User: The target is a bacterial multi-ubiquitin domain-containing protein.

Target sequence: MSAGRKIMIYVRGRKHEAQEEQISYDEVVNLGYPNGKHGPLYEYDVTWTDGPRGEEEGILKEGEETKIIEGMRFNVKFTDKS

Starting antibody Fv, with heavy (H:) and light (L:) chains each numbered sequentially: VH: DVQLQESGPGLVKPSQSLSLTCSVTGYSSTSGFFWNWIRQFPGNKLEWMGYIYPGGIILYNPSLKNRVSITRDTSKNQFFLKLNSVTAEDTARYYCTRTENGENYWGQGTLVTVSA VL: DIVMTQSQKFMSTSVGDRVSITCKASQNVEFLLAWYQQKPGQSPKLLIYSKNDRYTGVPDRFTGSGSGTDFTLTINNMKSEDLADYFCQQSDDWPYTFGAGTKLELK

Computed backbone of the complex, before any changes:
Amino acid sequence: MSAGRKIMIYVRGRKHEAQEEQISYDEVVNLGYPNGKHGPLYEYDVTWTDGPRGEEEGILKEGEETKIIEGMRFNVKFTDKS
Amino acid sequence: DVQLQESGPGLVKPSQSLSLTCSVTGYSSTSGFFWNWIRQFPGNKLEWMGYIYPGGIILYNPSLKNRVSITRDTSKNQFFLKLNSVTAEDTARYYCTRTENGENYWGQGTLVTVSA
Amino acid sequence: DIVMTQSQKFMSTSVGDRVSITCKASQNVEFLLAWYQQKPGQSPKLLIYSKNDRYTGVPDRFTGSGSGTDFTLTINNMKSEDLADYFCQQSDDWPYTFGAGTKLELK
């Protein structure tokens, strides 16, 4: 049995194992708010800290992916715009 | 519609490993859903064991003390639970579920008894 | 772990009644609260997610309310097919924990 590469990241303070070196906005949102609200009146703002050198902090926008490294932390803020 | 079916040995001896397969049939063209393992003990207590999410992203219940692993085979529409070093306290009905994107599907569950 | 408390293990009710089942979280879980129904011999079925959103096909006599730590599932005009066990679950922080359940019974 071969083990894939594992990268440990945090989403809303929750430790996750990731097997790929990138993560998308949609993936982070769903990991942060499982069974959360979706639709045009609901917004999720995704940011990170402890990212790669030179990009230690950042904003992940809808439709984007970002590289992940060990210990990278994602924060997800929910806004109800109704 | 999506259907899930758990399979595996119904009887496991203490200290051995419990291995279960979730087979997925039917089709709903969606991505971004969680594949969970949840067990129900005698007395009806429910416990979430962990999930795997597309891209191989995994979260485990820390109470299982690294005894648990969840893997998948996307070519066969299957995902798997392995629980090591079982005791009688692991006797339960084990469910696989698919959640998110407006979906919530459960298998019928499979009873696993841990007994000498 | 976040403890989900359903203070009433059993509730006696009659067809046509309004029934309220409560669930209290040991800490704020925001809106990440779900309700499941389980009938004998069946797997749990989702009724409510995100505290107050009805799952597809769930009759509108089922409503969810509350926020933060205190949540309620209300069944208006209870029907015989609603006799079941009801569980709350939070998905705010892992492990994602369930309440111990409330069984609805006929008087």
């Amino acid at each position: 049995m071969s083990a894939g590469r594992k990268i440990m990241i945090y989403v809303r303070g929750r430790k996750h194992e990731a097997q790929e070196e990138q993560i998308s906005y949609d993936e982070v949102v769903n990991l942060g708010y499982p069974n959360g609200k979706h639709g045009p009146l609901y917004e999720y703002d995704v940011t990170w800290t402890d990212g790669p050198r030179g990009e230690e902090e950042g904003i992940l926008k809808e439709g984007e992916e970002t590289k992940i490294i060990e210990g990278m932390r994602f924060n997800v803020k929910f806004t109800d715009k109704s | 519609d999506v259907q899930l079916q758990e399979s595996g040995p119904g009887l496991v001896k203490p200290s051995q490993s419990l291995s279960l397969t979730c087979s997925v049939t039917g089709y709903s063209s969606t991505s971004g859903f969680f594949w969970n393992w949840i067990r129900q003990f005698p007395g009806n207590k429910l416990e979430w064991m962990g999930y795997i999410y597309p891209g191989g992203i995994i979260l485990y219940n820390p109470s299982l003390k690294n005894r648990v692993s969840i893997t998948r085979d996307t070519s066969k529409n299957q995902f798997f639970l392995k629980l090591n070093s079982v005791t009688a306290e692991d006797t339960a009905r084990y469910y696989c579920t698919r959640t998110e994107n407006g979906e919530n599907y459960w298998g019928q569950g499979t009873l696993v008894t841990v007994s000498a | 772990d976040i403890v989900m408390t359903q203070s009433q293990k059993f509730m006696s009710t009659s067809v046509g009644d309004r029934v309220s089942i409560t669930c209290k979280a040991s800490q704020n879980v925001e809106f990440l609260l779900a309700w499941y129904q389980q009938k004998p011999g069946q797997s749990p079925k989702l009724l409510i997610y995100s505290k107050n959103d009805r799952y597809t096909g769930v009759p509108d006599r089922f409503t969810g309310s509350g926020s933060g730590t205190d949540f309620t599932l209300t069944i208006n005009n209870m029907k015989s097919e609603d006799l079941a066990d009801y569980f709350c679950q939070q998905s705010d922080d892992w492990p994602y924990t369930f309440g111990a359940g409330t069984k609805l019974e006929l008087k």

Model: All structures and outcomes here are computed predictions, untested by experiment.

User: What does L:F31R/L:S91W do as a first step?

Model: L:Phe31 lies against the target's Tyr33, Gly36, Lys37 and Phe78, and L:Ser91 hydrogen-bonds to its Pro34 backbone. The variant is expected to be a weaker binder. Arginine keeps only Phe78, and tryptophan trades the bond for packing. Lost aromatic contact or added bulk could be responsible.

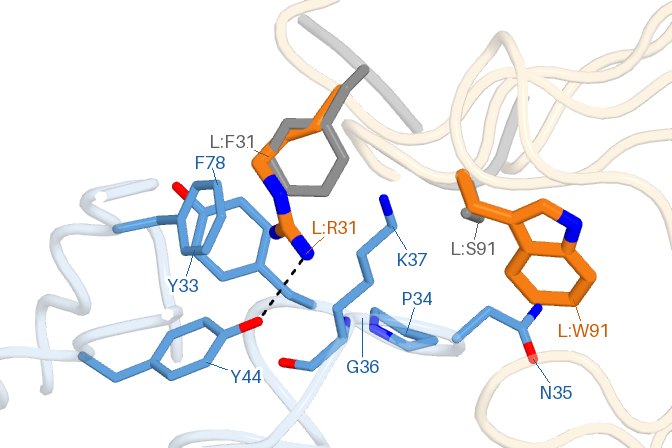
L:F31R/L:S91W near target Tyr33, Pro34 and Phe78, with old side chains gray, new ones orange and target residues blue. Dashes in these pictures mark polar contacts in a single prediction; the text counts only contacts that most of the models share.

User: What about H:F34I?

Model: H:Phe34 covers target Asn30, Leu31 and Pro34. A weaker binder is expected. Isoleucine reaches only Asn30, suggesting that this patch suits a broad ring.

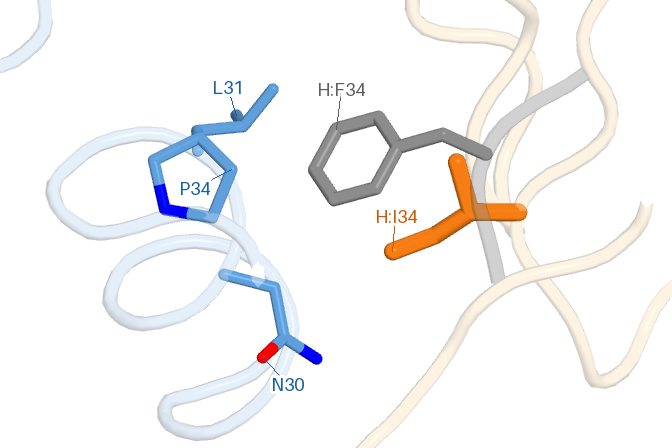
H:F34I beside target Asn30, Leu31 and Pro34.

User: And H:Y60K/L:D92E?

Model: H:Tyr60 grazes target Glu17, while L:Asp92 forms a salt bridge with Arg12 and bonds through its backbone to Arg14. Predicted binding is about the same, so the start remains the working design. Lysine pairs with Glu17, and glutamate keeps Arg12 but loses Arg14, perhaps cancelling the gain.

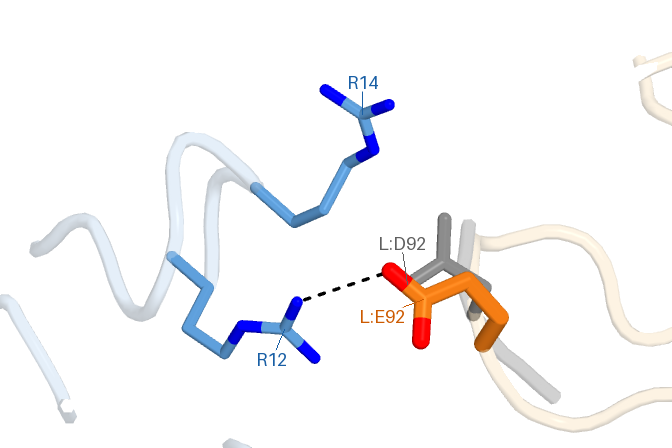
L:D92E with target Arg12 and Arg14.

User: How does H:I58N/L:L32K/L:Y96F fare?

Model: H:Ile58 bonds backbone to backbone with target Glu17, L:Leu32 rests on Tyr33, and L:Tyr96 brushes Arg14 and Pro34. This is expected to be a weaker binder. The backbone bond survives, but lysine hardly meets Tyr33, and L:Phe31 loses Tyr33 and Phe78. Disturbed hydrophobic packing is a plausible cause.

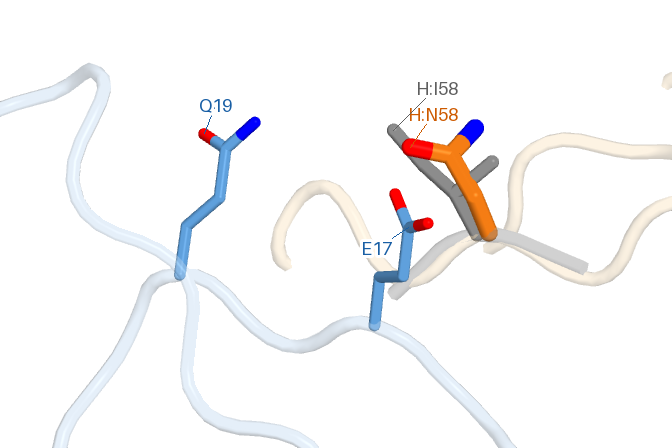
H:I58N with target Glu17 and Gln19.

User: What happens with H:I57K/L:W94Y?

Model: H:Ile57 contacts target His16, Ala18, Ile23 and Leu31, and L:Trp94 leans on Arg14. The pair is expected to give a stronger binder, which becomes the working design. Lysine loses His16 but adds a salt bridge to Glu27 and a bond to the Gln22 backbone, while tyrosine retains Arg14. Either edit could supply the benefit.

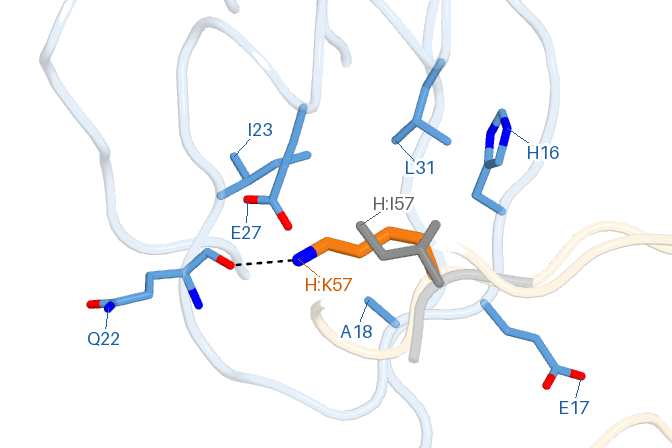
H:I57K among target Ala18, Gln22, Ile23, Glu27 and Leu31.

User: And H:P54M/L:N52R/L:Y96D?

Model: H:Pro54 has no stable contact, L:Asn52 hydrogen-bonds to target Lys37, and L:Tyr96 skims Pro34. The prediction is a far weaker binder. None of the new residues holds the target, and L:Phe31 loses Gly36 and Lys37. Arginine may repel Lys37, though its effect is not isolated.

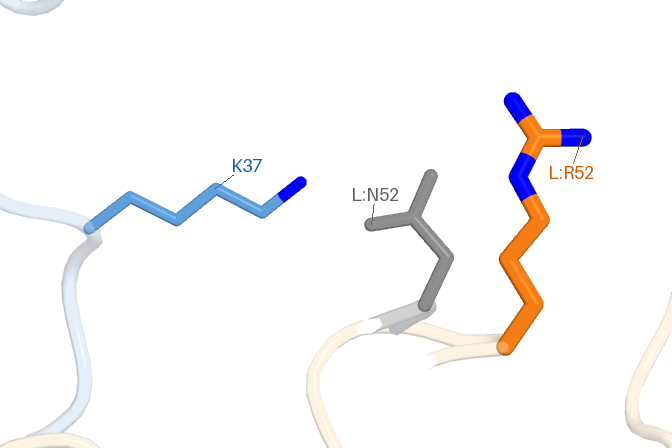
L:N52R beside target Lys37.

User: What comes of H:T30S/H:L59Q/L:D92N?

Model: H:Thr30 lacks a steady partner, H:Leu59 touches target His16, and L:Asp92 now forms salt bridges with Arg12 and Arg14. A stronger binder is expected, and all three edits carry forward. Glutamine keeps His16 and bonds to the Lys15 backbone, while L:Asn92 hydrogen-bonds to both arginines. The added bond may help, and a charge at L:92 appears dispensable.

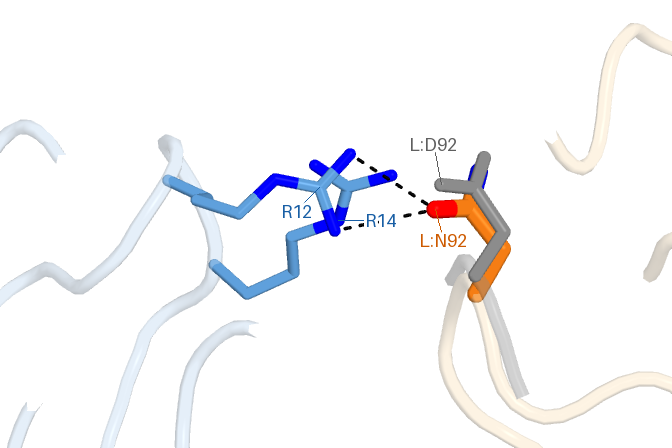
L:D92N with target Arg12 and Arg14.

User: What if the next step is L:S50D?

Model: L:Ser50 hydrogen-bonds to the target's Asn35 backbone and to Lys37. The result is expected to be a far weaker binder. Aspartate contacts Gly36 and Lys37 without forming a salt bridge, the Asn35 bond disappears, and L:Phe31 and L:Asn52 lose Lys37. Small size probably matters more here than complementary charge.

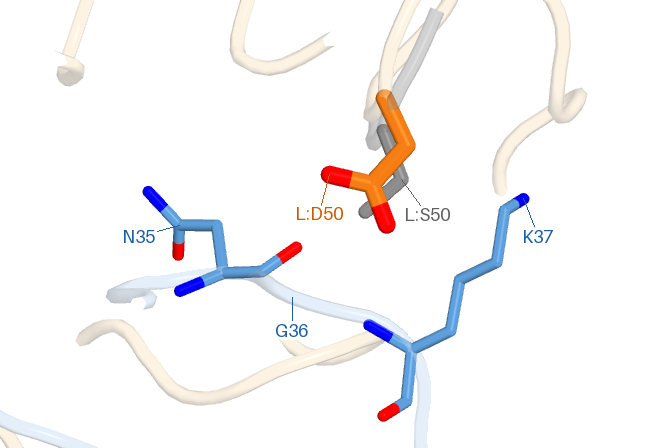
L:S50D against target Asn35, Gly36 and Lys37.

User: How about H:G55D/L:N52R/L:S91Y?

Model: H:Gly55 grazes target Gln19 and Glu20, L:Asn52 bonds to Lys37, and L:Ser91 brushes Pro34. A far weaker binder is predicted. The complex cannot be modelled reliably, so no new contacts are available to explain it. Charge repulsion and crowding are only guesses.

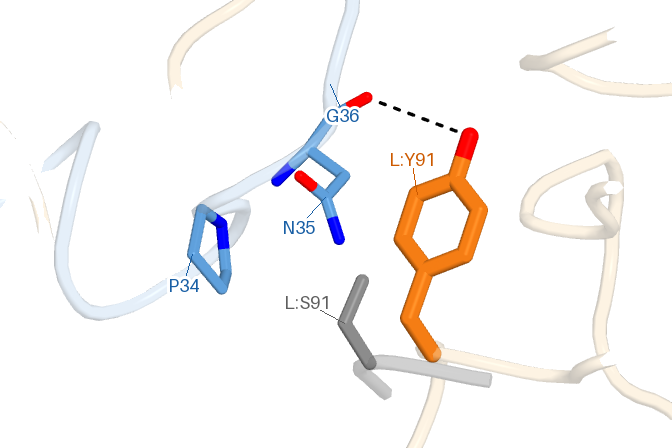
L:S91Y with target Pro34, Asn35 and Gly36.

User: And H:N101Q?

Model: H:Asn101 only just reaches target Asn30. This variant is expected to be a stronger binder and becomes the working design. Glutamine has no persistent target partner, so the contacts do not explain the gain.

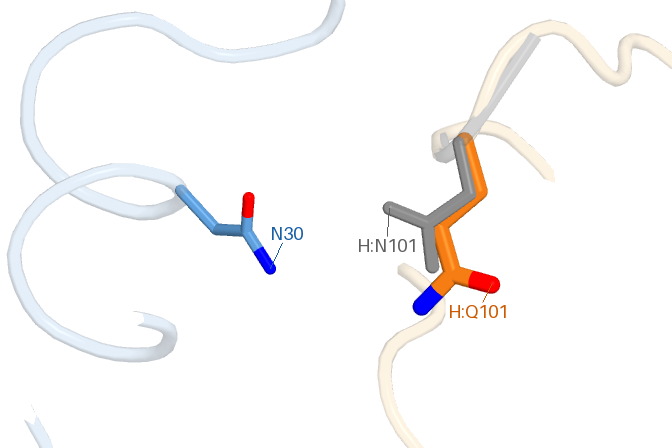
H:N101Q near target Asn30.

User: What does H:Y53V/L:D53N/L:S91A do?

Model: H:Tyr53 lies across Glu27, Asn30 and Leu31 of the target helix, hydrogen-bonding to Asn30. L:Asp53 pairs with Lys37, and L:Ser91 skims Pro34. Together the edits are expected to make a far weaker binder. Valine scarcely reaches Leu31, and the Lys37 salt bridge becomes a hydrogen bond. These losses likely outweigh new packing by alanine on Pro34 and H:Phe33 on the helix.

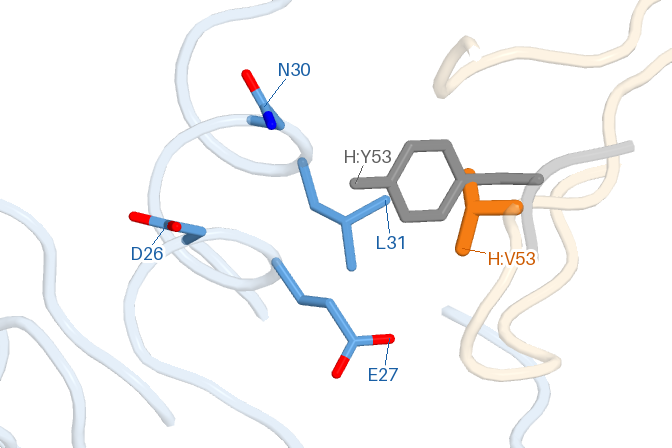
H:Y53V facing target Glu27, Asn30 and Leu31.

User: What about the reversal H:K57I?

Model: H:Lys57 now rests on target Ala18, Ile23 and Leu31, without its salt bridge. Restoring isoleucine is expected to yield a stronger binder, and the edit is kept. It contacts His16, Ala18 and Leu31, while L:Tyr94 replaces H:Gln59 in bonding to His16. An uncharged side chain seems to suit this largely nonpolar patch.

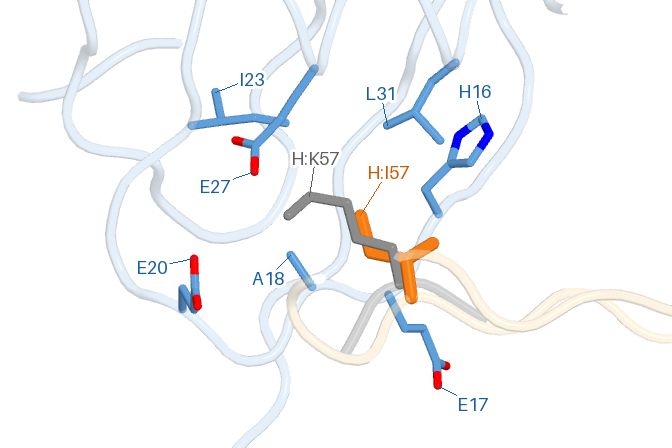
H:K57I among target His16, Ala18, Ile23 and Leu31.

User: And H:G32Q/H:F34L/L:F31Y?

Model: H:Gly32 grazes target Asn30, H:Phe34 covers Asn30, Leu31 and Pro34, and L:Phe31 meets Tyr33, Gly36, Lys37 and Phe78. The expectation is a weaker binder. Glutamine reaches Asp26, and tyrosine adds bonds to Tyr44 and the Lys37 backbone. However, leucine merely brushes Pro34, and H:Glu100 loses its Asn35 bonds. Removing the H:Phe34 ring may again be costly.

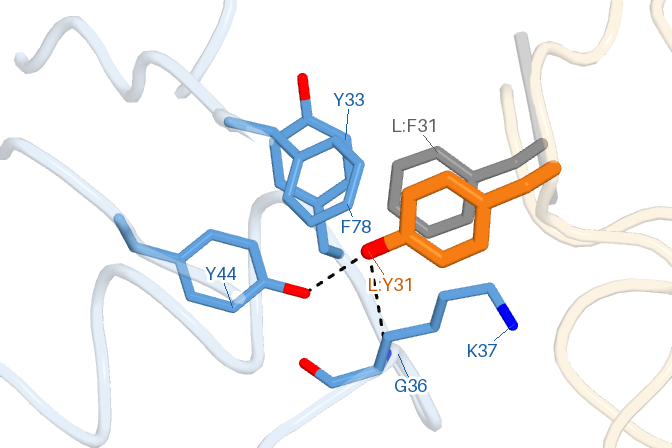
L:F31Y with target Tyr33, Lys37, Tyr44 and Phe78.

User: How does H:E103D fare?

Model: H:Glu103 lightly touches target Asn35. Binding is expected to stay much the same, so the working design stands. Aspartate makes no steady contact, suggesting a peripheral position.

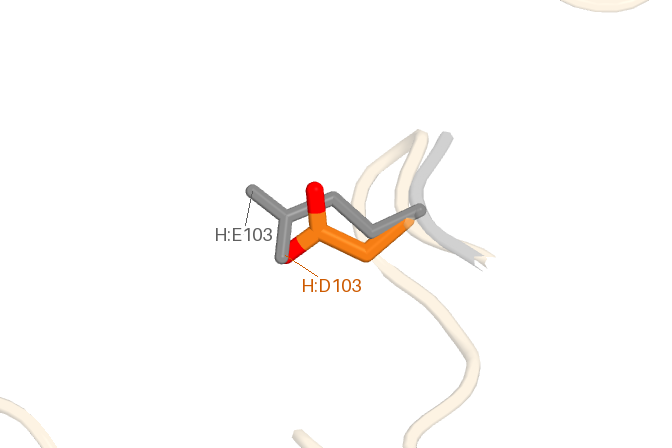
H:E103D, with no target residue close enough to draw.

User: What happens with H:I57Y?

Model: H:Ile57 sits against target His16, Ala18 and Leu31. A comparable binder is predicted, and isoleucine stays. Tyrosine keeps those contacts and adds Glu17, so the site apparently tolerates a ring without rewarding it.

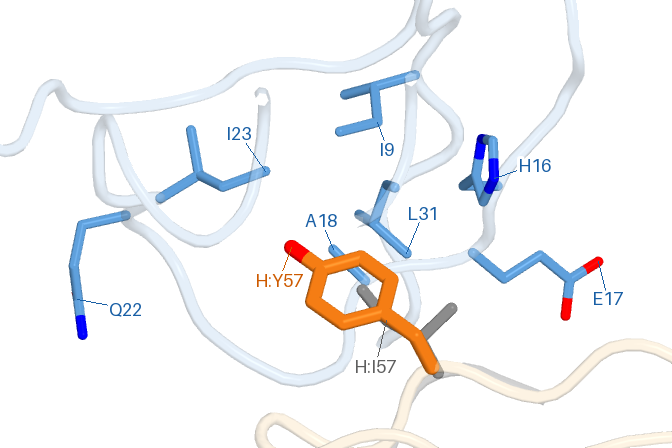
H:I57Y among target His16, Glu17, Ala18 and Leu31.

User: Which design is best overall?

Model: The one carrying H:T30S/H:L59Q/H:N101Q/L:D92N/L:W94Y is expected to be a far stronger binder than the start, and its interface is modelled with confidence.

Final sequence: VH: DVQLQESGPGLVKPSQSLSLTCSVTGYSSSSGFFWNWIRQFPGNKLEWMGYIYPGGIIQYNPSLKNRVSITRDTSKNQFFLKLNSVTAEDTARYYCTRTEQGENYWGQGTLVTVSA VL: DIVMTQSQKFMSTSVGDRVSITCKASQNVEFLLAWYQQKPGQSPKLLIYSKNDRYTGVPDRFTGSGSGTDFTLTINNMKSEDLADYFCQQSNDYPYTFGAGTKLELK

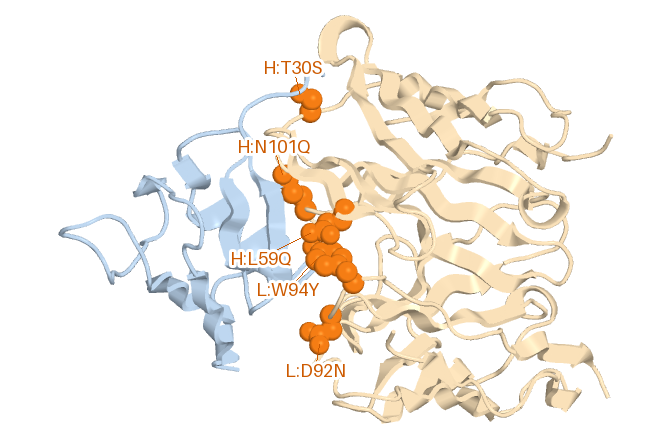
The final complex, with the target pale blue, the binder pale orange and side chains that differ from the start as orange spheres.

User: What does this target want from a binder?

Model: The predictions favor aromatic rings at H:34 and H:53 over the target helix around Asn30 and Leu31. They also favor a ring at L:31, beside hydrophobic L:Leu32, against target Tyr33. The target's Asn35 to Lys37 loop suits small, polar L:Ser50, with L:Asn52 and acidic L:Asp53 engaging the lysine.

Along the target strand, the preference is for isoleucine or tyrosine at H:57 and hydrogen-bonding residues such as H:Gln59 and L:Tyr94, though neither of those two is assessed alone. Acidic L:Glu30 and L:Asp93 pair with target Arg12 and Arg14, while L:92 can be neutral.

The clearest things to avoid are isoleucine at H:34 and aspartate at L:50. Combined edits also argue, less directly, against shrinking H:Tyr53, placing bulky rings at L:91, and adding positive charge at L:31, L:32 or L:52.